Single-residue edits of a minibinder against a DUF3598 domain-containing protein

The starting design is a 63-residue minibinder that lays its second strand alongside a strand of its target, a DUF3598 domain-containing protein from Hyphomonadaceae. All structures and effects on binding described here come from computation rather than experiment.

Target sequence: MSRFPAHKAHEGVWEGNYRHLAVDGQEEGRFRSRVTCEFPETDGVVYRQTTELWTPEDVYSKASFEGLDRGDHLYYDAPNFHGRSWETQGAHLMLNLIRKDEPGAYFVELIIMGEGGKHRARTWHWFKDGQIYRRTLCEETRVA

Starting design: MTEAEEFLEALRRLVREKGVKKFSIEMRLSSGTKSSFEMTLNRDYSPEEIKRFLRLFFFNVDD

Here is the predicted structure of the unmutated complex.
């Protein structure tokens, strides 16, 4: 039995684009993405994410991190951030991740699953000392 | 700040001065979680571009 059914619905592989937007709406960057969501549910690890990004400049990156069960949320701790994710009314996901490299910097993400589980939308809002400085839009399609 | 910038600068030098085109880092934090990071550079890039990519992908910072 999973304590995070809305998170579990995201299990699989998602492809799309990350679009970084300035506060005025101008696009600051775009990266092709592939996000793998796994739910190993062992040794306190509930969730593992692997994010692959391809830039227009032909740079590839792959990063992974884990989410630990903390009862009513998942806890994340990586070299560059820590924070939490939880489930909301309507089975949406919210994340609040705090950057370790820049005091006062954090982002908040809302993830909404589309009907049929084939599409999802992710919207990030980036803050420094409470002031928004970037928005990221990501439309993804399940490929597995 | 200074430790993160020193690490980033060391990586930039390896990429630029020693011709490193691909690297990966696996980490286990004292909290018990695992994390990893990999980057592949398929062309020659300016020092500013290398720094930008490293900051973007490792620290989630886009300058």
């Amino acid at each position: 039995m999973s304590r995070f059914p809305a998170h579990k619905a995201h299990e699989g592989v998602w492809e799309g684009n990350y679009r970084h937007l300035a506060v005025d709406g101008q696009e600051e960057g775009r990266f092709r993405s592939r996000v793998t969501c796994e739910f190993p549910e062992t040794d306190g690890v509930v969730y593992r994410q692997t994010t692959e990004l391809w830039t227009p400049e032909d740079v590839y990156s792959k990063a992974s991190f884990e989410g630990l069960d903390r009862g009513d949320h998942l806890y994340y701790d990586a070299p560059n951030f820590h924070g939490r994710s939880w489930e909301t009314q309507g089975a949406h996901l919210m994340l609040n991740l705090i950057r370790k490299d820049e005091p006062g910097a954090y982002f908040v993400e809302l993830i909404i699953m589309g009907e049929g589980g084939k599409h999802r939308a992710r919207t990030w809002h980036w803050f420094k000392d409470g002031q928004i400085y970037r928005r990221t839009l990501c439309e993804e399609t399940r490929v597995a | 700040m200074t430790e993160a910038e020193e690490f980033l600068e060391a990586l930039r030098r390896l990429v630029r001065e020693k011709g490193v085109k691909k690297f990966s880092i696996e980490m286990r934090l004292s909290s018990g979680t695992k994390s990893s990071f990999e980057m592949t550079l398929n062309r020659d890039y300016s020092p500013e571009e290398i720094k930008r990519f490293l900051r973007l992908f490792f620290f989630n910072v886009d300058d």

Binder Ser36, Glu38 and Thr40 form backbone hydrogen bonds with target Ser64, Lys62 and Tyr60, respectively. At one end of this pairing, binder Met27, Leu29 and Ser31 meet the target stretch from Asp77 to Pro79. At the other, binder Leu41, Tyr45, Phe53 and Phe57 gather around target Val59. Each edit is made on the current lead, initially this design.

The first design carries F53N in the binder's second helix, where Phe53 rests against target Glu57 and Val59. There is reason to expect that this edit weakens binding. Asn53 keeps the Val59 contact and hydrogen-bonds to target Thr55, but a small amide probably cannot replace the ring's nonpolar surface. The starting design remains the current lead.

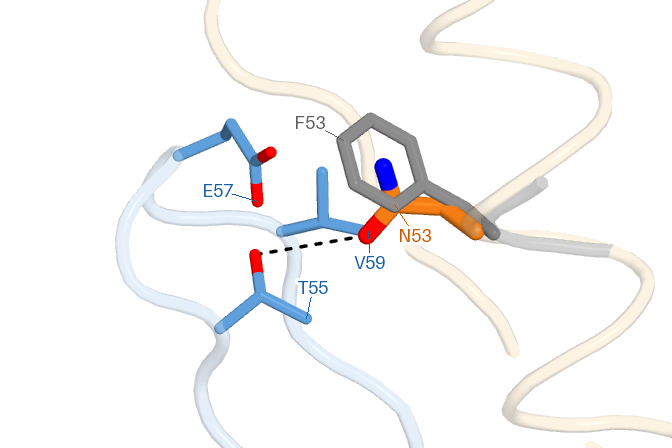
F53N is shown with the old side chain in gray, the new one in orange, and target Thr55, Glu57 and Val59 in blue. These views use one predicted model apiece and draw its polar contacts as dashes; the text goes by what most predictions agree on, which may be fewer bonds.

A4K replaces a first-helix alanine that has no steady contact with the target. As modeled, it appears to enhance binding. Lys4 lies against target Lys100 and hydrogen-bonds to its backbone, while binder Phe7 and Phe37 gain contacts with target Pro79 and Ser61, respectively. The longer side chain plausibly ties the helix to a loop that alanine cannot reach. This design becomes the current lead.

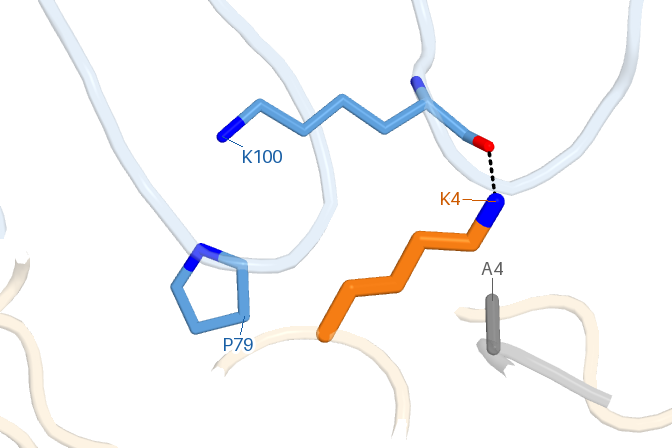
A4K is shown near target Pro79 and Lys100, with the old binder overlaid on the new pose.

F57D changes a second-helix residue that touches target Leu53, Thr55, Val59 and Ser61. This binder should bind less avidly than the current lead, according to the prediction. The pose shifts, and Asp57 only grazes target Asp101. A carboxylate is costly to bury and presumably suits this uncharged strand surface poorly.

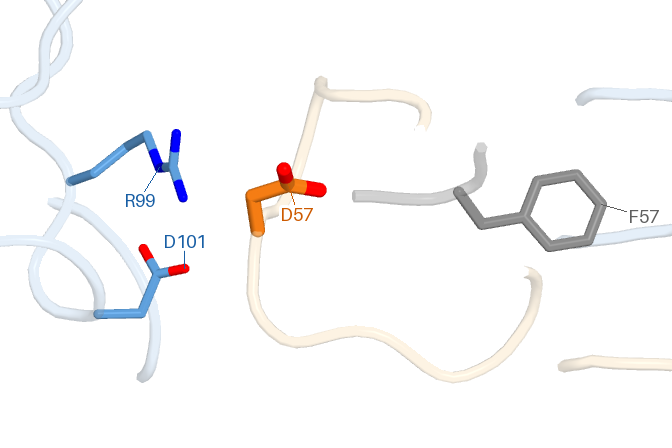
F57D is shown near target Arg99 and Asp101, with the old binder overlaid on the new pose.

N42L alters a binder loop residue that hydrogen-bonds to the backbone of target Glu57. After this edit, the binder is predicted to bind more loosely. Leu42 instead contacts target Asp58 and pairs with its backbone, while binder Ser35 and Phe37 lose contacts. Rearranging the loop may come at the expense of the adjoining strand.

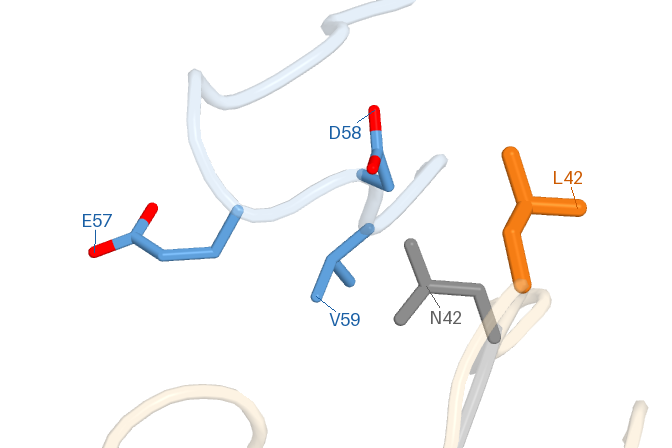
N42L is shown with target Glu57, Asp58 and Val59.

T33R falls in the binder's second strand, where Thr33 touches target Glu66 and Leu68 and hydrogen-bonds to the backbone of Asp77. In this design, the computed hold on the target is much weaker. Arg33 forms a salt bridge with Glu66 and still meets Leu68, but the bond to Asp77 is gone. An ion pair from a long, flexible side chain seems a poor exchange for threonine's compact fit.

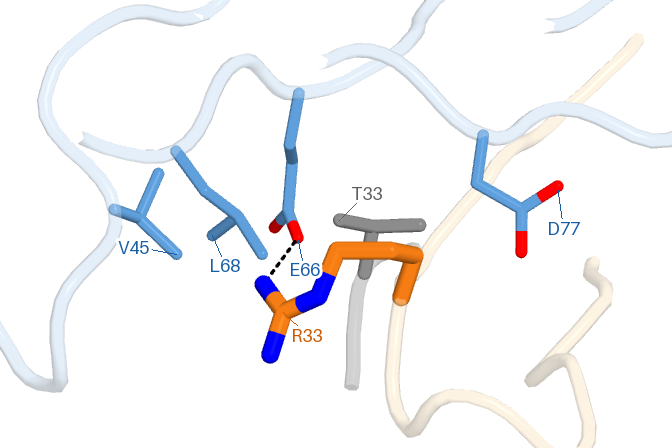
T33R is shown with target Glu66, Leu68 and Asp77.

F59R lies in the binder's C-terminal loop, where Phe59 leans on target Asn80. Relative to the current lead, it is expected to bind far worse. Arg59 only brushes target Arg99 and Trp126, and binder Lys4 and Phe7 lose their packing against target Lys100 and Pro79. A positive charge may be unwelcome so near Arg99.

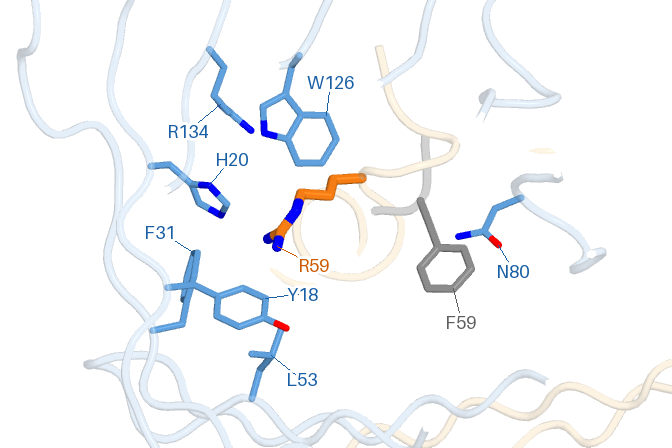
F59R is shown with target Tyr18, His20, Phe31, Leu53, Asn80, Trp126 and Arg134.

N60W replaces the neighboring binder asparagine, which lies against target Asp101, bonds to it through the backbone, and hydrogen-bonds to Glu102. There is reason to expect much weaker binding. Trp60 finds no steady target contact, suggesting that the bulky indole cannot stand in for a small polar group beside this acidic loop.

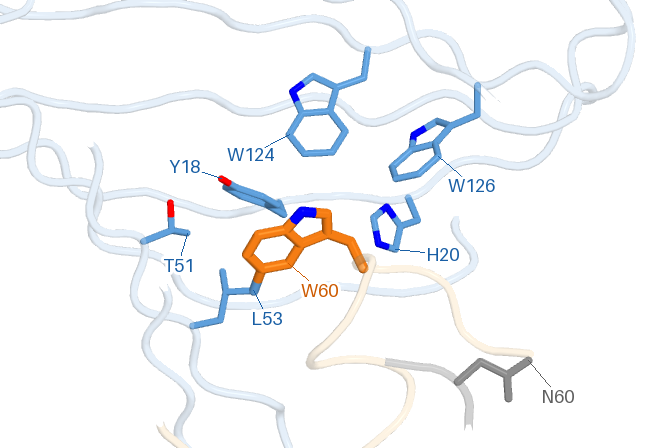
N60W is shown near target Tyr18, His20, Trp124 and Trp126, with the old binder overlaid on the new pose.

T40V exchanges a hydroxyl for a methyl on a binder strand residue that touches target Tyr60 and pairs with its backbone. The modeled edit appears to impair binding severely. Val40 keeps both interactions, although binder Lys4, Phe7 and Phe37 lose packing elsewhere. The local contacts do not explain so large an effect.

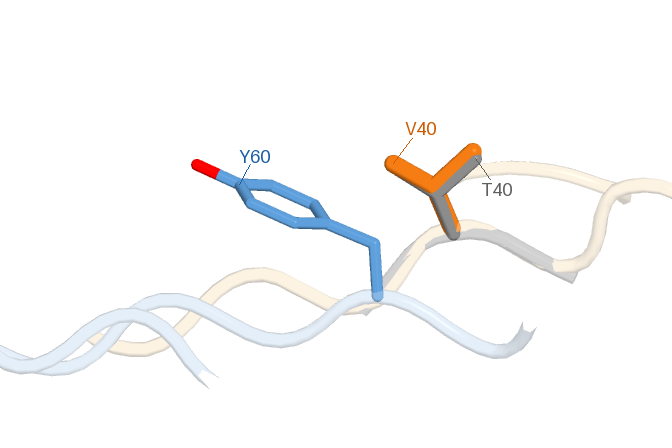
T40V is shown with target Tyr60.

N60F returns to the binder asparagine that engages target Asp101 and Glu102. This binder is predicted to bind far less avidly than the current lead. Phe60 leaves both residues and settles against target Phe81. The aromatic contact apparently does not repay the lost hydrogen bonds.

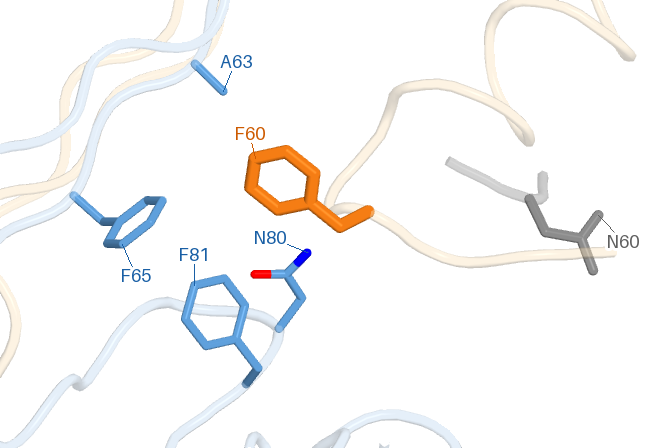
N60F is shown near target Ala63, Phe65, Asn80 and Phe81, with the old binder overlaid on the new pose.

N42E puts an acid at the binder loop position that bonds to the backbone of target Glu57. After this edit, looser binding is expected. Glu42 loses that bond and makes only glancing contact with target Asp58. Repulsion from the two target acids may contribute, though the lost bond is a simpler explanation that also covers leucine.

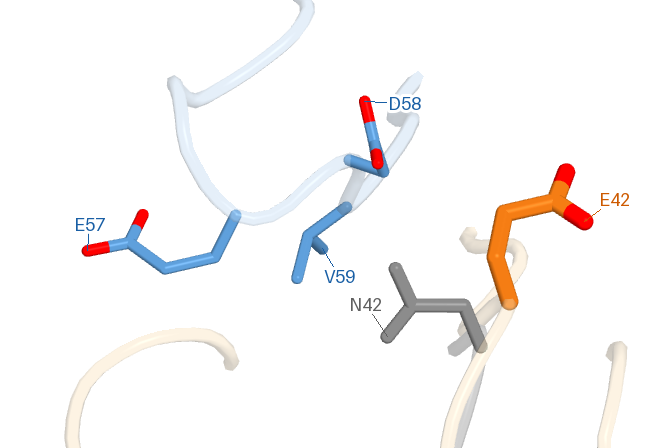
N42E is shown with target Glu57, Asp58 and Val59.

L41M replaces a binder loop leucine that sits against target Val59. In this design, the predicted hold on the target is much weaker. Met41 still meets Val59, but binder Phe58 loses contact with target Trp124 and Trp126, as does binder Phe7 with target Pro79. The branched leucine may help seat the binder so that these other contacts can form.

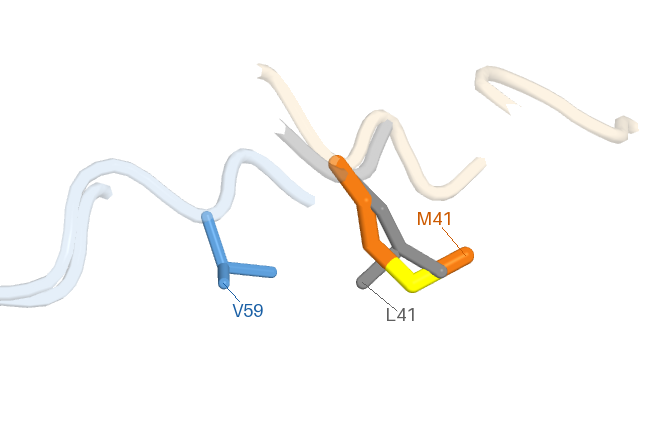
L41M is shown with target Val59.

N60I places a branched, nonpolar side chain where binder Asn60 bonds to target Asp101 and Glu102. Relative to the current lead, it is computed to bind far worse. Ile60 merely skims target Asn80. Three hydrophobic residues of different sizes have now lost the same interactions, which points to a need for asparagine's polarity or backbone preferences.

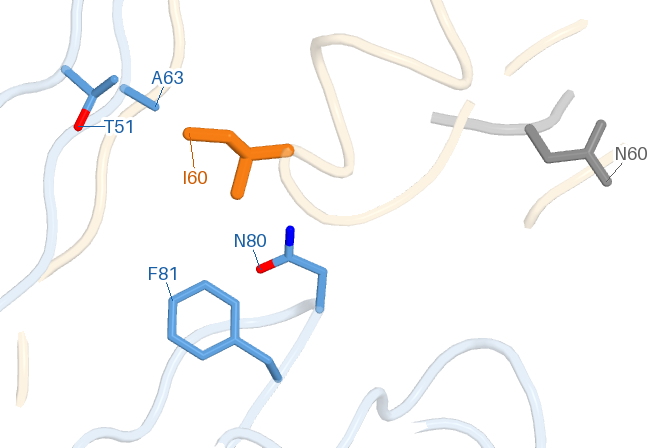
N60I is shown near target Thr51, Ala63, Asn80 and Phe81, with the old binder overlaid on the new pose.

S31F alters the turn between the binder's strands, where Ser31 touches and hydrogen-bonds to target Asp77. There is reason to expect that it greatly weakens binding. The new ring lies on target Leu68 instead, and binder Thr33 also loses its bond to Asp77. The turn probably needs a small hydrogen-bond donor to sit close to this acid.

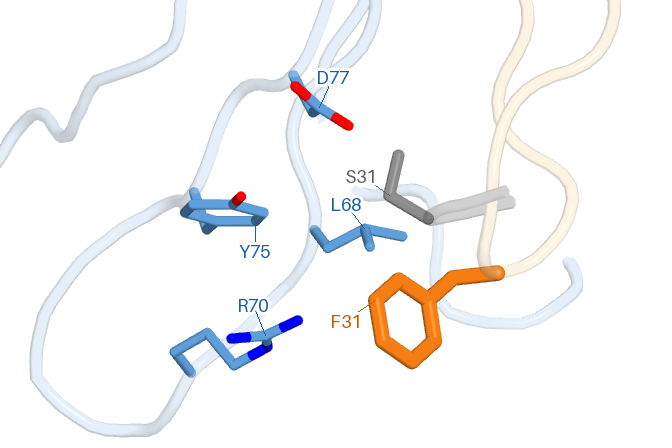
S31F is shown with target Leu68, Arg70, Tyr75 and Asp77.

F59L substitutes an aliphatic side chain for the binder ring that rests on target Asn80. As modeled, it appears to impair binding sharply. Leu59 has only marginal contact with target Asn80 and Asp101, and binder Lys4, Phe7 and Phe37 lose packing. Those wider losses may matter more than the local change.

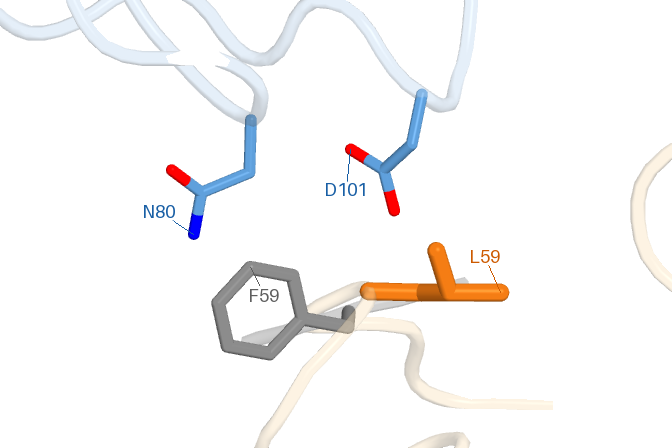
F59L is shown with target Asn80 and Asp101.

E38D shortens a binder strand residue that lies along target Lys62 and pairs with its backbone. This binder is expected to bind much less avidly than the current lead. Asp38 keeps both interactions and even adds a salt bridge to Lys62, so its own contacts do not account for the result. Aspartate's low preference for strands may play a part, as may packing lost at binder Lys4, Phe7 and Thr33.

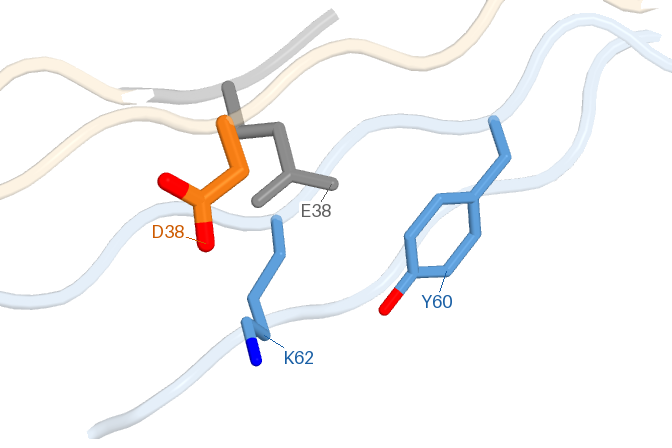
E38D is shown with target Tyr60 and Lys62.

F59I introduces a beta-branched side chain where binder Phe59 meets target Asn80. After this edit, the binder is predicted to bind more tightly. Ile59 only lightly touches target Asn80, Arg99 and Asp101, but binder Phe7 gains contact with Asn80, and the first-helix packing lost with arginine and leucine survives. Isoleucine may therefore act indirectly, by shaping the loop to accommodate that helix. A4K/F59I becomes the current lead.

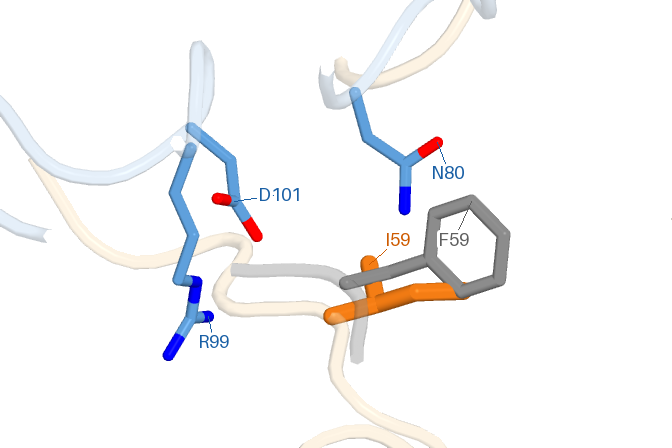
F59I is shown with target Asn80, Arg99 and Asp101.

M39V changes a binder strand residue that now only grazes target Val59, Tyr60 and Ser61. In this design, the modeled hold on the target is far weaker. Val39 sits against Ser61 and no other contacts change, so the interface offers no clear explanation. Methionine may instead support the binder's own core.

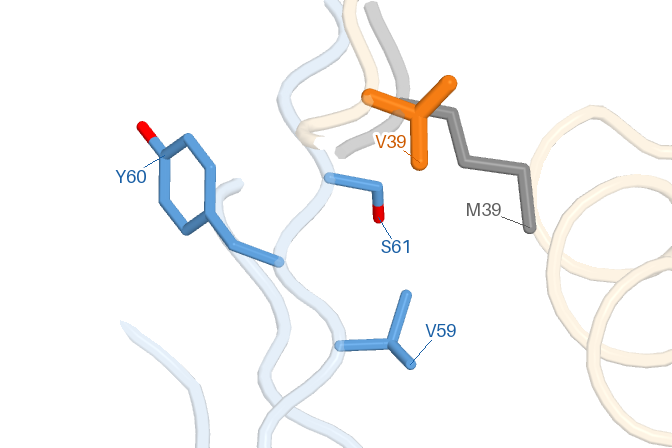
M39V is shown with target Val59, Tyr60 and Ser61.

L29K adds a charge to the binder's first strand, where Leu29 covers target Asp77, Ala78 and Pro79. Relative to the current lead, it is predicted to bind much worse. Lys29 forms a salt bridge with Asp77 but gives up Ala78 and Pro79. Covering this small nonpolar patch seems to be worth more than pairing with the acid.

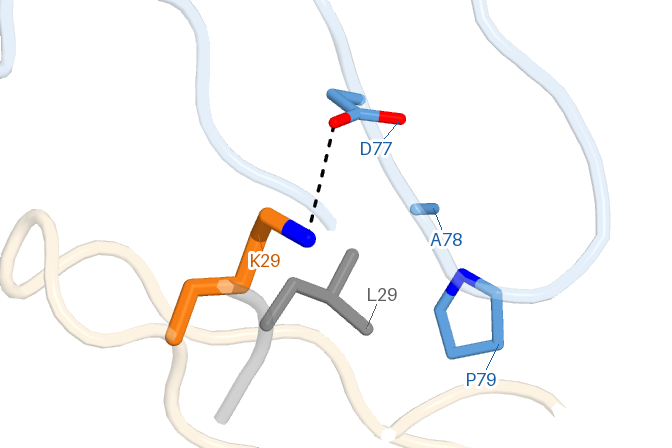
L29K is shown with target Asp77, Ala78 and Pro79.

L29M puts an unbranched, nonpolar side chain in place of the same leucine over target Asp77, Ala78 and Pro79. There is reason to expect far weaker binding. Met29 keeps all three contacts but, as with lysine, binder Lys4 and Phe7 lose their packing against target Lys100 and Asn80. Leucine's particular shape may help position the first helix.

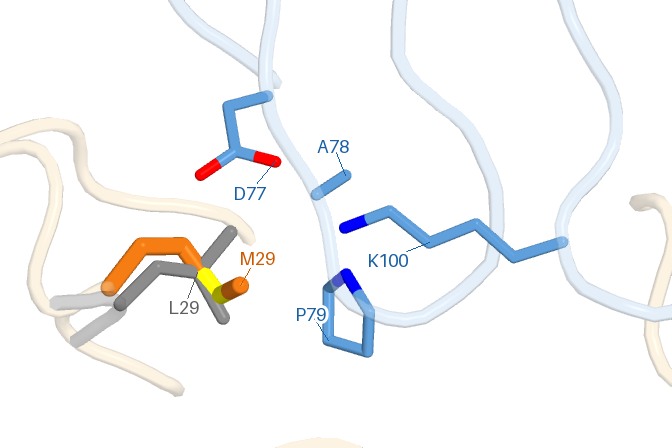
L29M is shown with target Asp77, Ala78, Pro79 and Lys100.

The best design overall is A4K/F59I. It is predicted to bind far better than the starting design, and its interface is modeled with confidence.

Final design: MTEKEEFLEALRRLVREKGVKKFSIEMRLSSGTKSSFEMTLNRDYSPEEIKRFLRLFFINVDD

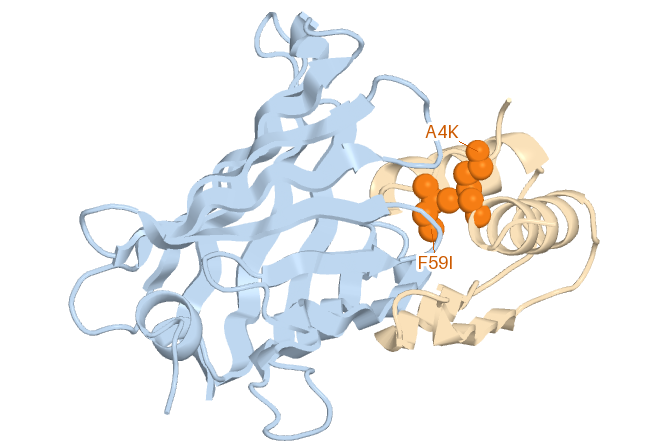
The final complex is shown with the target in pale blue, the binder in pale orange, and the A4K/F59I side chains as orange spheres.

Against this target, the predictions favor a binder strand paired with target Tyr60, Lys62 and Ser64, with nonpolar packing alongside. Binder Leu41, Phe53 and Phe57 cover the surface around target Val59, and binder Leu29 covers target Ala78 and Pro79. Binder Phe58, which no edit tests, nestles among target Tyr18, His20, Phe31, Leu53, Trp124 and Trp126. Small polar side chains are preferred at several acidic sites: binder Ser31 and Thr33 at target Asp77, binder Asn42 at target Glu57, and binder Asn60 at target Asp101. The predictions also favor lysine at binder position 4, reaching target Lys100, and isoleucine at binder position 59.

They disfavor replacing the hydrogen-bonding residues with hydrophobic bulk, making binder Phe53 or Phe57 small and polar, and trading a close fit for a salt bridge. Even conservative edits at binder positions 29 and 38 through 41 carry large predicted costs, so side-chain shape appears to matter there as much as chemical class.